User: The target is a putative prophage integrase from Neisseriaceae, possibly just one domain of it. Where does this 70-residue minibinder sit on it?
Target sequence: MIQGISQNHCKAYPQMPLNDRQIKAAKPADTGKKIKLFDGNSLYLEVTPAGGKIFRMRYRIDGKEKDFTIGKYPTVSLVEARQAAENARRMIAQGQDPNKAKQEAKAARQAALLNTFEHLAKQWYEDNLPRWKEHHAERIMRYLKNDVFPVIGEIPVNEIKVTHIKNLLDDIMARGVGFGSPSL
Starting binder sequence: MSKEKRKKIIRFYMEMIEPILKDSADKKIEIVRNAPGLSPEEREKLVSAVPAIFRRLIREVREQEKKELS

Structure prediction before any mutation:
């Protein structure tokens, strides 16, 4: 074991889990170095030189040691950090990397919330293009581009409301469009 | 504008918009179901919310359409 030790001795800190009082009282080192306060089971609080307090967990996967960032105190509580560390340990036991899983979850949430009507309409158009006659396909995209996208195309789909659709339809009808019977 | 012309216009654009909204919901559900970093509870919550929002939007637009054409 061990390691050397002289001036590098482990400090005689209590081996007890952290509590909120200790976390609130934790201050950055004047040396500009980060401080780590350990809670057990590889979970620790990192105190940055700027005074930020970040829960992290050290882990090993595929022979490599890595750190998993859980979140900042106090937005993430000590109880929440312990639960997140437990969840990450389960992922590691199943052969999953919790850092990669976190990035994929973030991307999935963003995709679910940020795709605009125009983006999704163009995907839908491309998916249907092989089924449609060329004349019909050109007609659909023309009406989307001229009448629909200017009103709702840039709106994220989850934010589209009835009023947006009503405004679209009212605008079309106010122009008095002599729009013929659309081919279905 | 006549009621029949208004109805034809509304039907044409809604028949274009509704499939796009439904396809969007299906694609978002698939992304959420395949994301490994979501908890089962968060996954279920997101999957349930997406179709409900679109169904409500479509229903409310159809209700307004009927009101305007009565």
């Amino acid at each position: 074991m061990i390691q050397g030790i002289s001036q590098n001795h482990c400090k005689a800190y209590p081996q007890m889990p952290l509590n909120d009082r200790q976390i609130k009282a934790a201050k950055p080192a004047d040396t500009g170095k980060k401080i780590k306060l350990f809670d057990g089971n590889s979970l620790y609080l990192e105190v940055t030189p700027a005074g930020g307090k970040i829960f992290r967990m050290r882990y090993r996967i595929d022979g490599k040691e890595k750190d998993f960032t859980i979140g900042k105190y106090p937005t993430v509580s000590l109880v929440e950090a312990r639960q997140a560390a437990e969840n990450a340990r389960r992922m590691i036991a199943q052969g999953q990397d919790p850092n990669k899983a976190k990035q994929e979850a973030k991307a999935a949430r963003q995709a679910a919330l940020l795709n605009t009507f125009e983006h999704l309409a163009k995907q839908w158009y491309e998916d249907n293009l092989p089924r449609w006659k060329e004349h019909h396909a050109e007609r659909i995209m023309r009406y989307l581009k001229n009448d629909v996208f200017p009103v709702i195309g840039e709106i994220p789909v989850n934010e589209i409301k009835v009023t947006h659709i009503k405004n679209l339809l009212d605008d079309i009808m106010a122009r008095g469009v002599g729009f013929g019977s659309p081919s279905l | 504008m006549s009621k029949e012309k208004r109805k034809k216009i509304i039907r044409f654009y809604m028949e274009m918009i509704e499939p796009i909204l439904k396809d969007s919901a299906d694609k978002k559900i698939e992304i959420v179901r395949n994301a490994p970093g979501l908890s089962p509870e968060e996954r279920e919550k997101l999957v349930s919310a997406v179709p409900a929002i679109f169904r409500r939007l479509i229903r409310e637009v159809r209700e307004q359409e009927k009101k305007e054409l009565s």

Expert: Its two helices lie against a mostly helical surface that includes the target's Phe117, Trp124, Tyr143, Ile165 and Met173. All structures here are computed, and every shift in binding is a prediction, not a measurement. Each round alters the template, meaning the best binder so far, and the residues a binder side chain touches are always the target's.

User: What does F12Y/D23S do? In the first helix, Phe12 rests against Tyr143 and Phe179, while Asp23 touches Trp124 near the like-charged Asp127.

Expert: Predicted affinity is about the same, so the template stays. Tyr12 has no steady contact and Ser23 only grazes Trp124. Relief from charge repulsion may offset the lost packing.

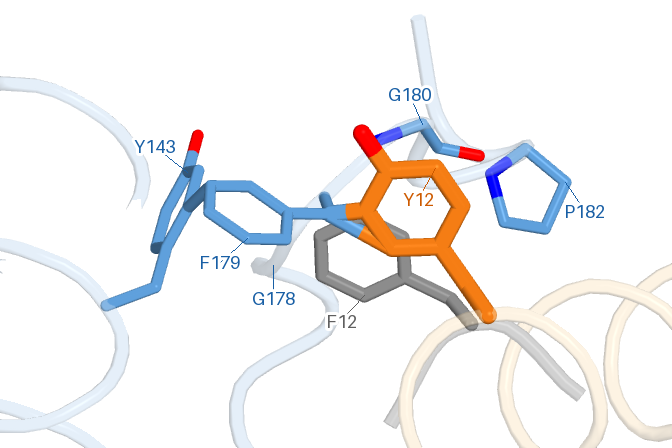
F12Y beside the target's Tyr143 and Phe179, with the old side chain gray, the new one orange and target residues blue. Throughout, dashed lines are the polar contacts of just the one model drawn; a bond that most other predictions lack is treated as absent in the text.

User: And F12L/Q64D? Besides replacing Phe12, it alters Gln64, which brushes Lys166 from the second helix.

Expert: The design ranks level with the template and is not kept. Leu12 retains both aromatic neighbors, suggesting that a ring is dispensable here. Asp64 forms a salt bridge with Lys166, without net benefit.

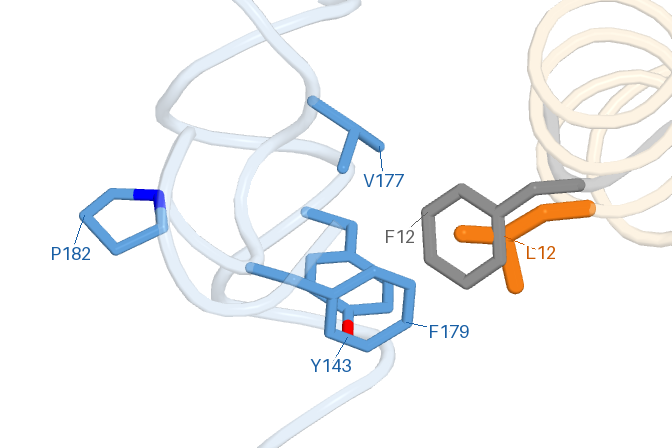
F12L with the target's Tyr143 and Phe179.

User: What about Y13N? Tyr13 hydrogen-bonds to Asp147 and also lies against Val148 and Ile172.

Expert: It ranks worse and is dropped. No reliable pose emerges, but a small polar asparagine probably cannot cover the hydrophobic surface that the ring does.

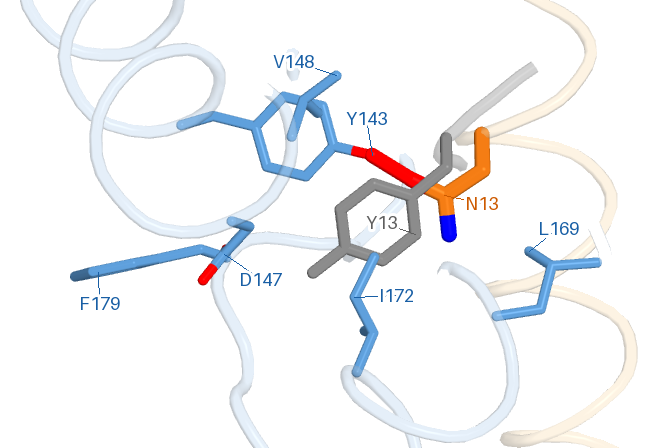
Y13N among the target's Asp147, Val148 and Ile172.

User: How does I20Y/G37W fare? Ile20 nestles among Phe117, Ala121 and Trp124, and Gly37, in the binder's loop, skims Met91, Ala101 and Ala105.

Expert: Predicted affinity is far lower, and the pose is uncertain. Tyrosine may crowd the space around position 20, or tryptophan may disturb the loop. The pair cannot be separated, and neither is kept.

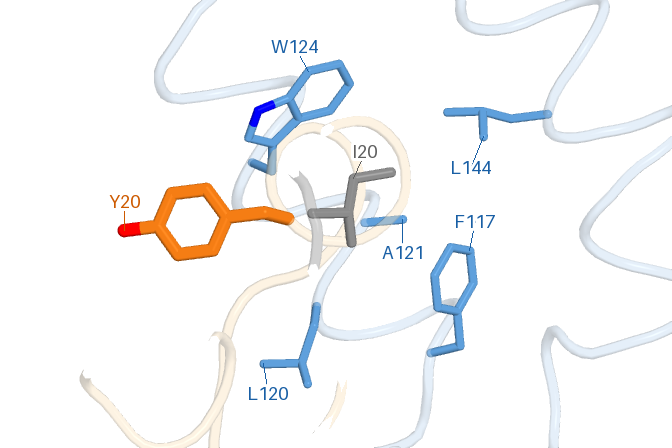
I20Y laid onto the earlier design's pose, near the target's Phe117, Ala121 and Trp124.

User: What happens with E60P, in the second helix, where Glu60 touches Val162?

Expert: The ranking hardly moves, and the template stays. Pro60 still touches Val162. Elsewhere, binder Ile17 gains Val148 while a few contacts lapse, including binder Phe54 with Val157. Proline usually strains a helix, but no net cost shows here.

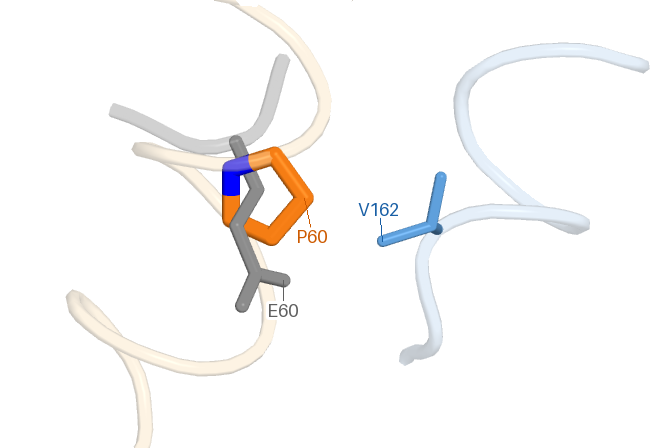
E60P beside the target's Val162.

User: And F12Y/I20W, replacing the Phe12 beside Tyr143 and Phe179 and the Ile20 beside Phe117, Ala121 and Trp124?

Expert: The modelled interface deteriorates sharply, with no dependable pose, so the pair is discarded. F12Y was tolerated alongside D23S, which puts suspicion on Trp20. Both large rings tried at position 20 accompany steep losses, suggesting limited room there.

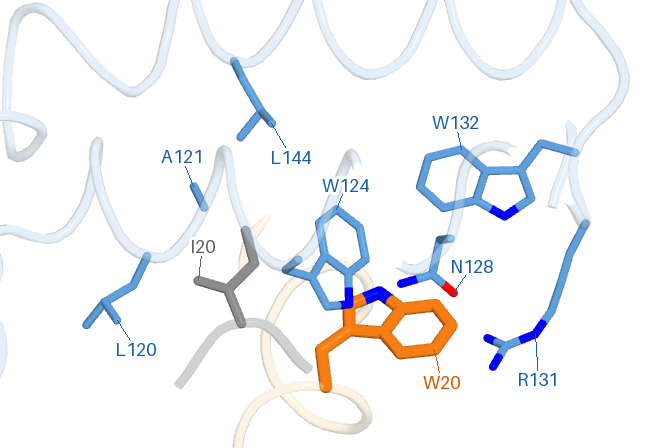
I20W laid onto the earlier design's pose, near the target's Leu120, Ala121 and Trp124.

User: What comes of E42K? Glu42, in the second helix, has a salt bridge with Arg109.

Expert: Predicted binding is essentially unchanged, and the change is not kept. Lys42 finds no lasting partner, and binder Lys28 and Ile31 lose some contacts. The bridge probably contributes little, as is common for ion pairs exposed to water.

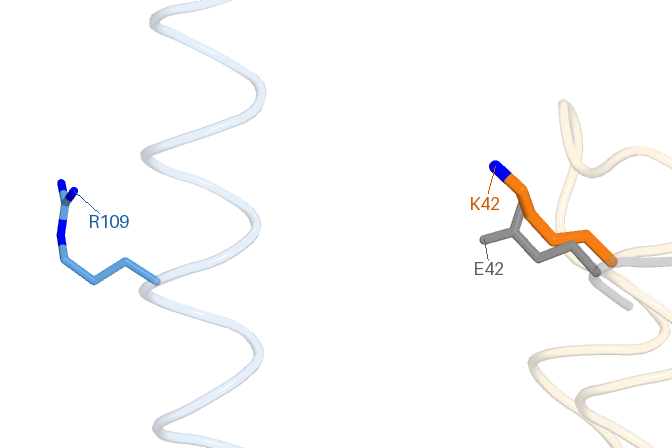
E42K with the target's Arg109.

User: How about Y13F/K28Q? Tyr13 has its Asp147 hydrogen bond and its Val148 and Ile172 contacts. Lys28 touches Ala112 and Leu120 and hydrogen-bonds to the backbone of Ala111 and Ala112.

Expert: The modelled interface improves, and this becomes the template. Phe13 loses the hydrogen bond but keeps its neighbors and adds Tyr143, while Gln28 rests on Ala111. The second helix also resettles, with binder Phe54 reaching Leu120. Together with Y13N, this suggests that the ring matters more than the hydroxyl, though neither change can claim the gain alone.

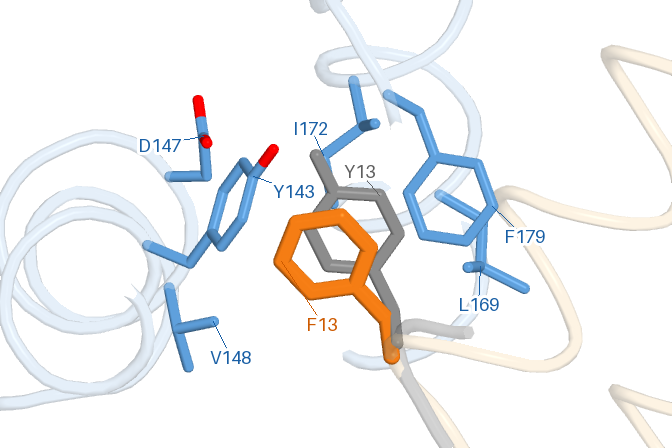
Y13F among the target's Tyr143, Asp147, Val148 and Ile172.

User: On that template, Gln64 lies against Ile165 and Lys166. What does Q64E do?

Expert: It is predicted to diminish binding and is set aside. Glu64 touches Lys166 without a salt bridge and leaves Ile165, while binder Ile17 loses Phe117. That lost packing may be the cost. The earlier Asp64 brought no net gain either, so nearby Lys166 seems insufficient reason for an acid.

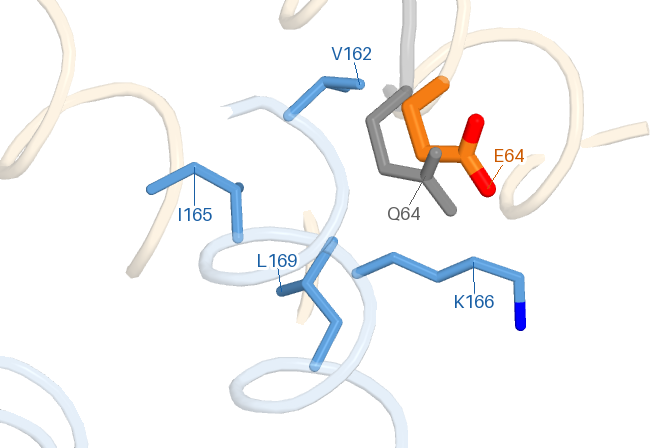
Q64E near the target's Ile165 and Lys166.

User: And Q28Y, given that Gln28 rests on Ala111?

Expert: This ranks far worse, so glutamine stays. Tyr28 meets Asn115 and Asn158, the pose shifts, and binder Ile31 and Pro36 lose their hold on Ala108, Ala101 and Glu104. A rigid ring probably fits less readily here than flexible lysine or glutamine.

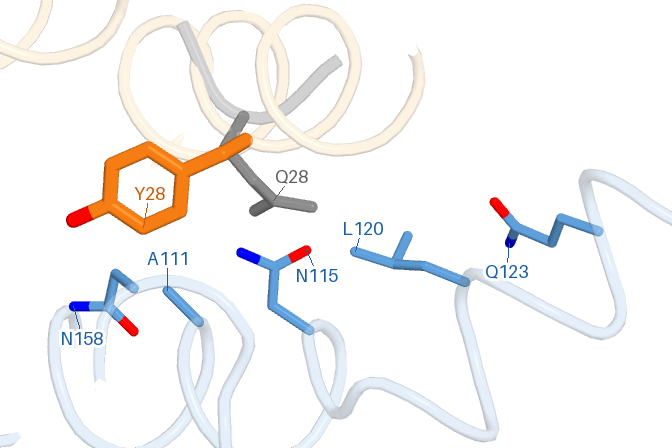
Q28Y with the target's Ala111, Asn115 and Asn158.

User: What about E68K? Near the end of the second helix, Glu68 touches Leu169 and sits close to the like-charged Asp170.

Expert: Predicted affinity falls steeply, and the change is rejected. Lys68 does form a salt bridge with Asp170, but the pose shifts, and binder Pro36, Leu38 and Val50 lose contacts. The new pairing may favor a placement that fits less well overall.

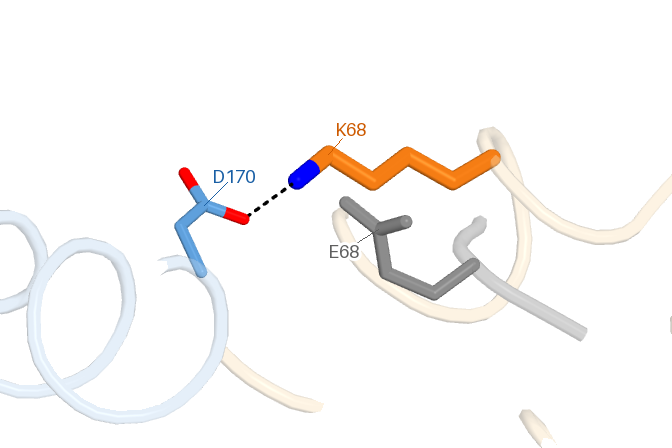
E68K beside the target's Asp170, with the old binder laid onto the new pose.

User: How does V32M/F54I turn out? Val32, in the first helix, lightly touches Ala108 and Ala112, and Phe54 sits against Leu120 and Val157.

Expert: The modelled interface deteriorates, so the template holds. The pose shifts, Met32 has no stable contact, and Ile54 merely grazes Asn158. Isoleucine may be too short to span Leu120 and Val157, although Met32 could share the blame.

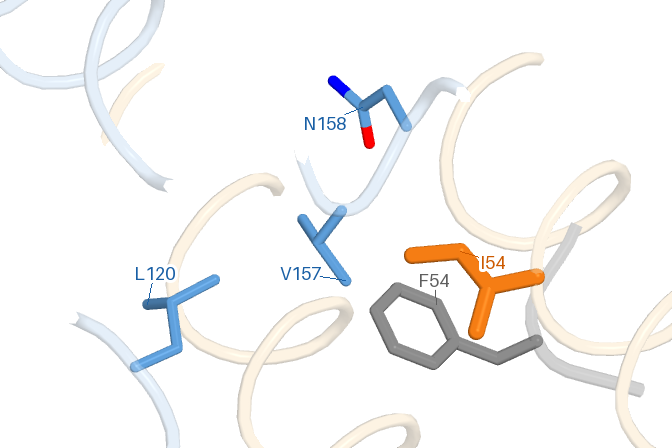
F54I near the target's Leu120, Val157 and Asn158.

User: And P36H, where the loop's Pro36 touches Ala101 and Glu104?

Expert: It ranks about the same and is not adopted. His36 touches Gln96 and Ala101 and hydrogen-bonds to Glu104, through backbone as well as side chain. These bonds may simply replace ones made with water.

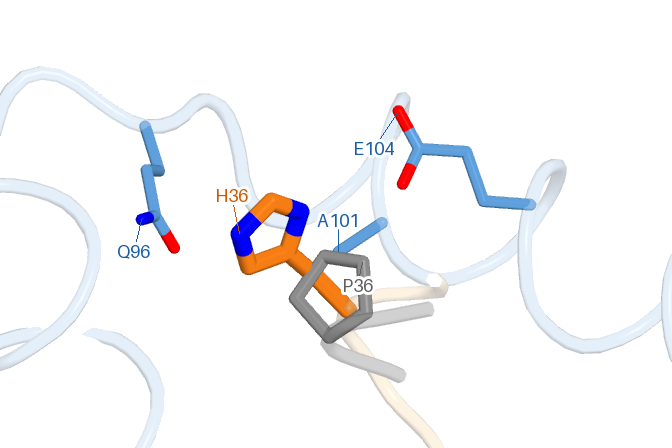
P36H with the target's Gln96, Ala101 and Glu104.

User: What does K8R do? Lys8, early in the first helix, leans on Phe179.

Expert: It leaves predicted affinity about level, and the template is unchanged. Arg8 makes no steady contact, while binder Phe13 picks up Phe179, perhaps compensating.

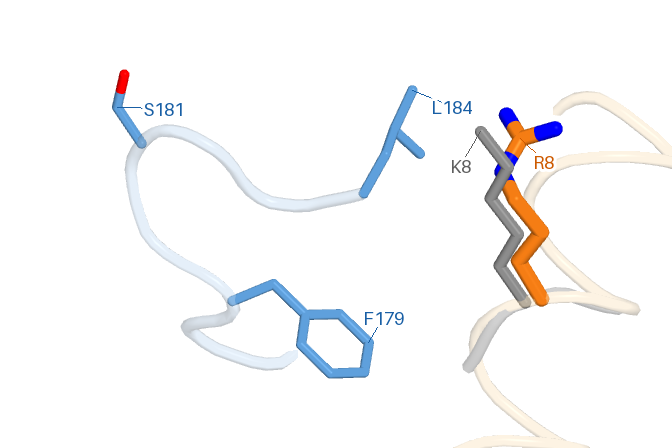
K8R near the target's Phe179 and Leu184.

User: And K27R, where Lys27 forms a salt bridge with Asp127?

Expert: That change is predicted to boost binding, and it joins the template. Arg27 keeps the bridge and also lies against Gln123, though binder Ile53 loses Val157. Arginine's broad, flat tip probably adds packing while preserving the charge pair.

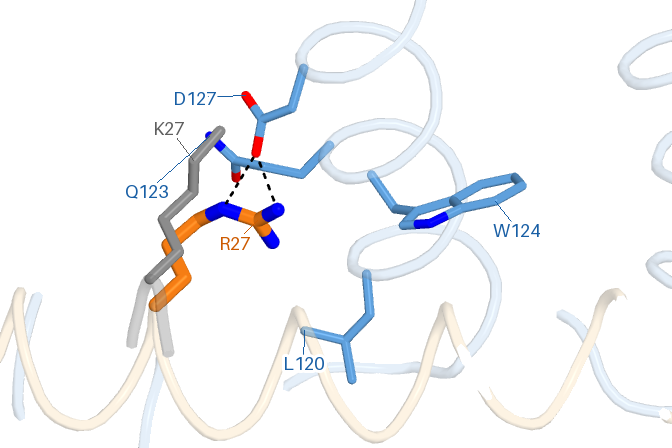
K27R with the target's Gln123 and Asp127.

User: What about F12E/I31V? Phe12 now touches Tyr143 and Leu184, and Ile31 touches Ala108.

Expert: Predicted affinity is lower, so both are dropped. Glu12 meets Phe179 and Val31 meets Ala112. The pose shifts, moving binder Phe13 from Tyr143, Asp147 and Val148 to Ile165 and Leu168. A charge may suit this aromatic patch less than the tyrosine or leucine tolerated earlier, but I31V could also contribute.

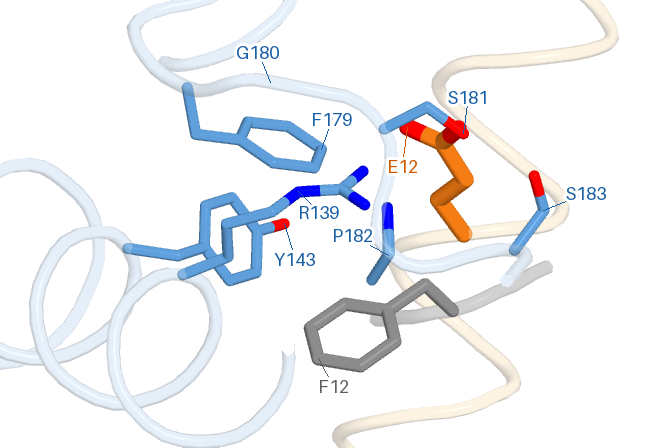
F12E near the target's Tyr143 and Phe179.

User: How does V50K fare? Val50, in the second helix, rests against Ala112.

Expert: The design ranks far worse, and valine stays. Lys50 has no consistent partner, and binder Ile53, Phe54 and Glu68 lose Asn158, Leu120 and Leu169, respectively. A long charged side chain in place of a compact hydrophobic one may unsettle how this helix sits.

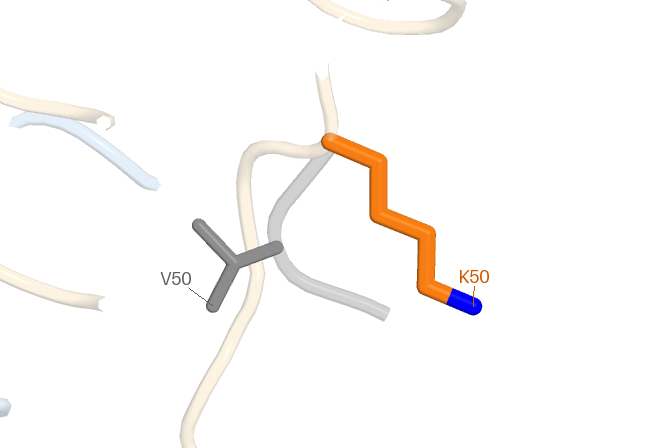
V50K with the old binder laid onto the new pose and no target residue close enough to draw.

User: And P19D? Pro19, within the first helix, only brushes Trp124.

Expert: The modelled interface improves, making this the new template. Asp19 settles against Trp124, binder Phe12 gains Ile140, and binder Gln28 hydrogen-bonds to Asn115, while Met1 leaves the target's Met173. Aspartate forms no salt bridge, so the benefit may come from removing a proline that distorts the helix.

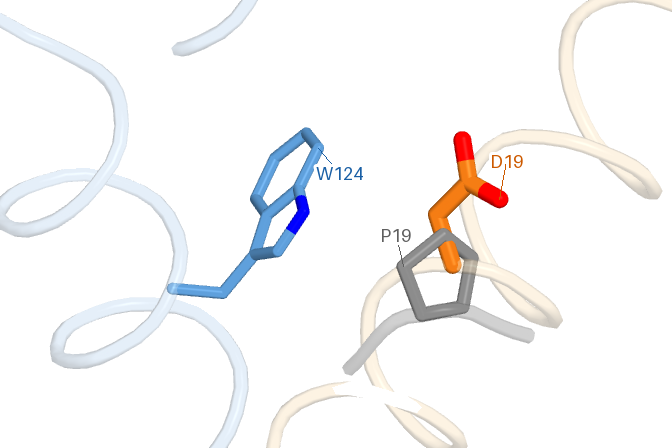
P19D beside the target's Trp124.

User: Which design is best overall?

Expert: The one carrying Y13F/P19D/K27R/K28Q. It ranks far better than the start, and its interface is predicted with confidence.
Final binder sequence: MSKEKRKKIIRFFMEMIEDILKDSADRQIEIVRNAPGLSPEEREKLVSAVPAIFRRLIREVREQEKKELS

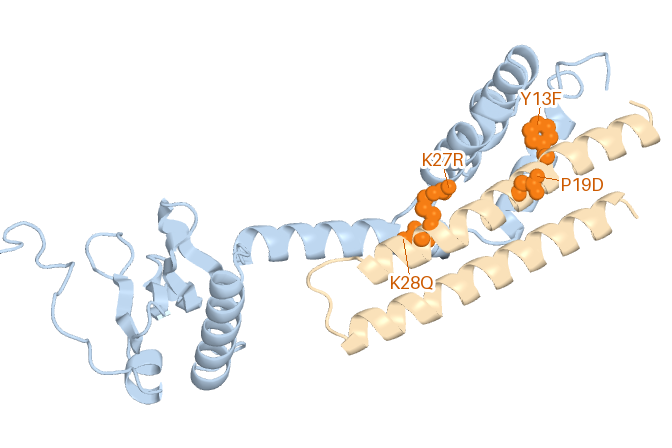
The whole final complex, with the target pale blue, the binder pale orange and the side chains that differ from the start as orange spheres.

User: So what does this target want from a binder?

Expert: The predictions favor a hydrophobic face on the first helix. Position 13 suits an aromatic ring against the target's Tyr143, Val148 and Ile172, and position 20 appears to need a moderate aliphatic side chain among Phe117, Leu120, Ala121 and Trp124. Position 12 tolerates several uncharged, bulky residues. Around that face, the predictions prefer arginine at 27 for the target's Asp127 and Gln123, aspartate over proline at 19, and a flexible polar residue at 28. On the second helix, they favor keeping valine at 50 and probably phenylalanine at 54, against the target's Leu120 and Val157.

They argue against asparagine at 13, tyrosine at 28, lysine at 50 or 68 and glutamate at 64. Paired changes also cast doubt on large rings at 20 and an acid at 12. New salt bridges and hydrogen bonds at the edges bring no predicted gain in these rounds, so preserving the hydrophobic packing and the pose appears to come first.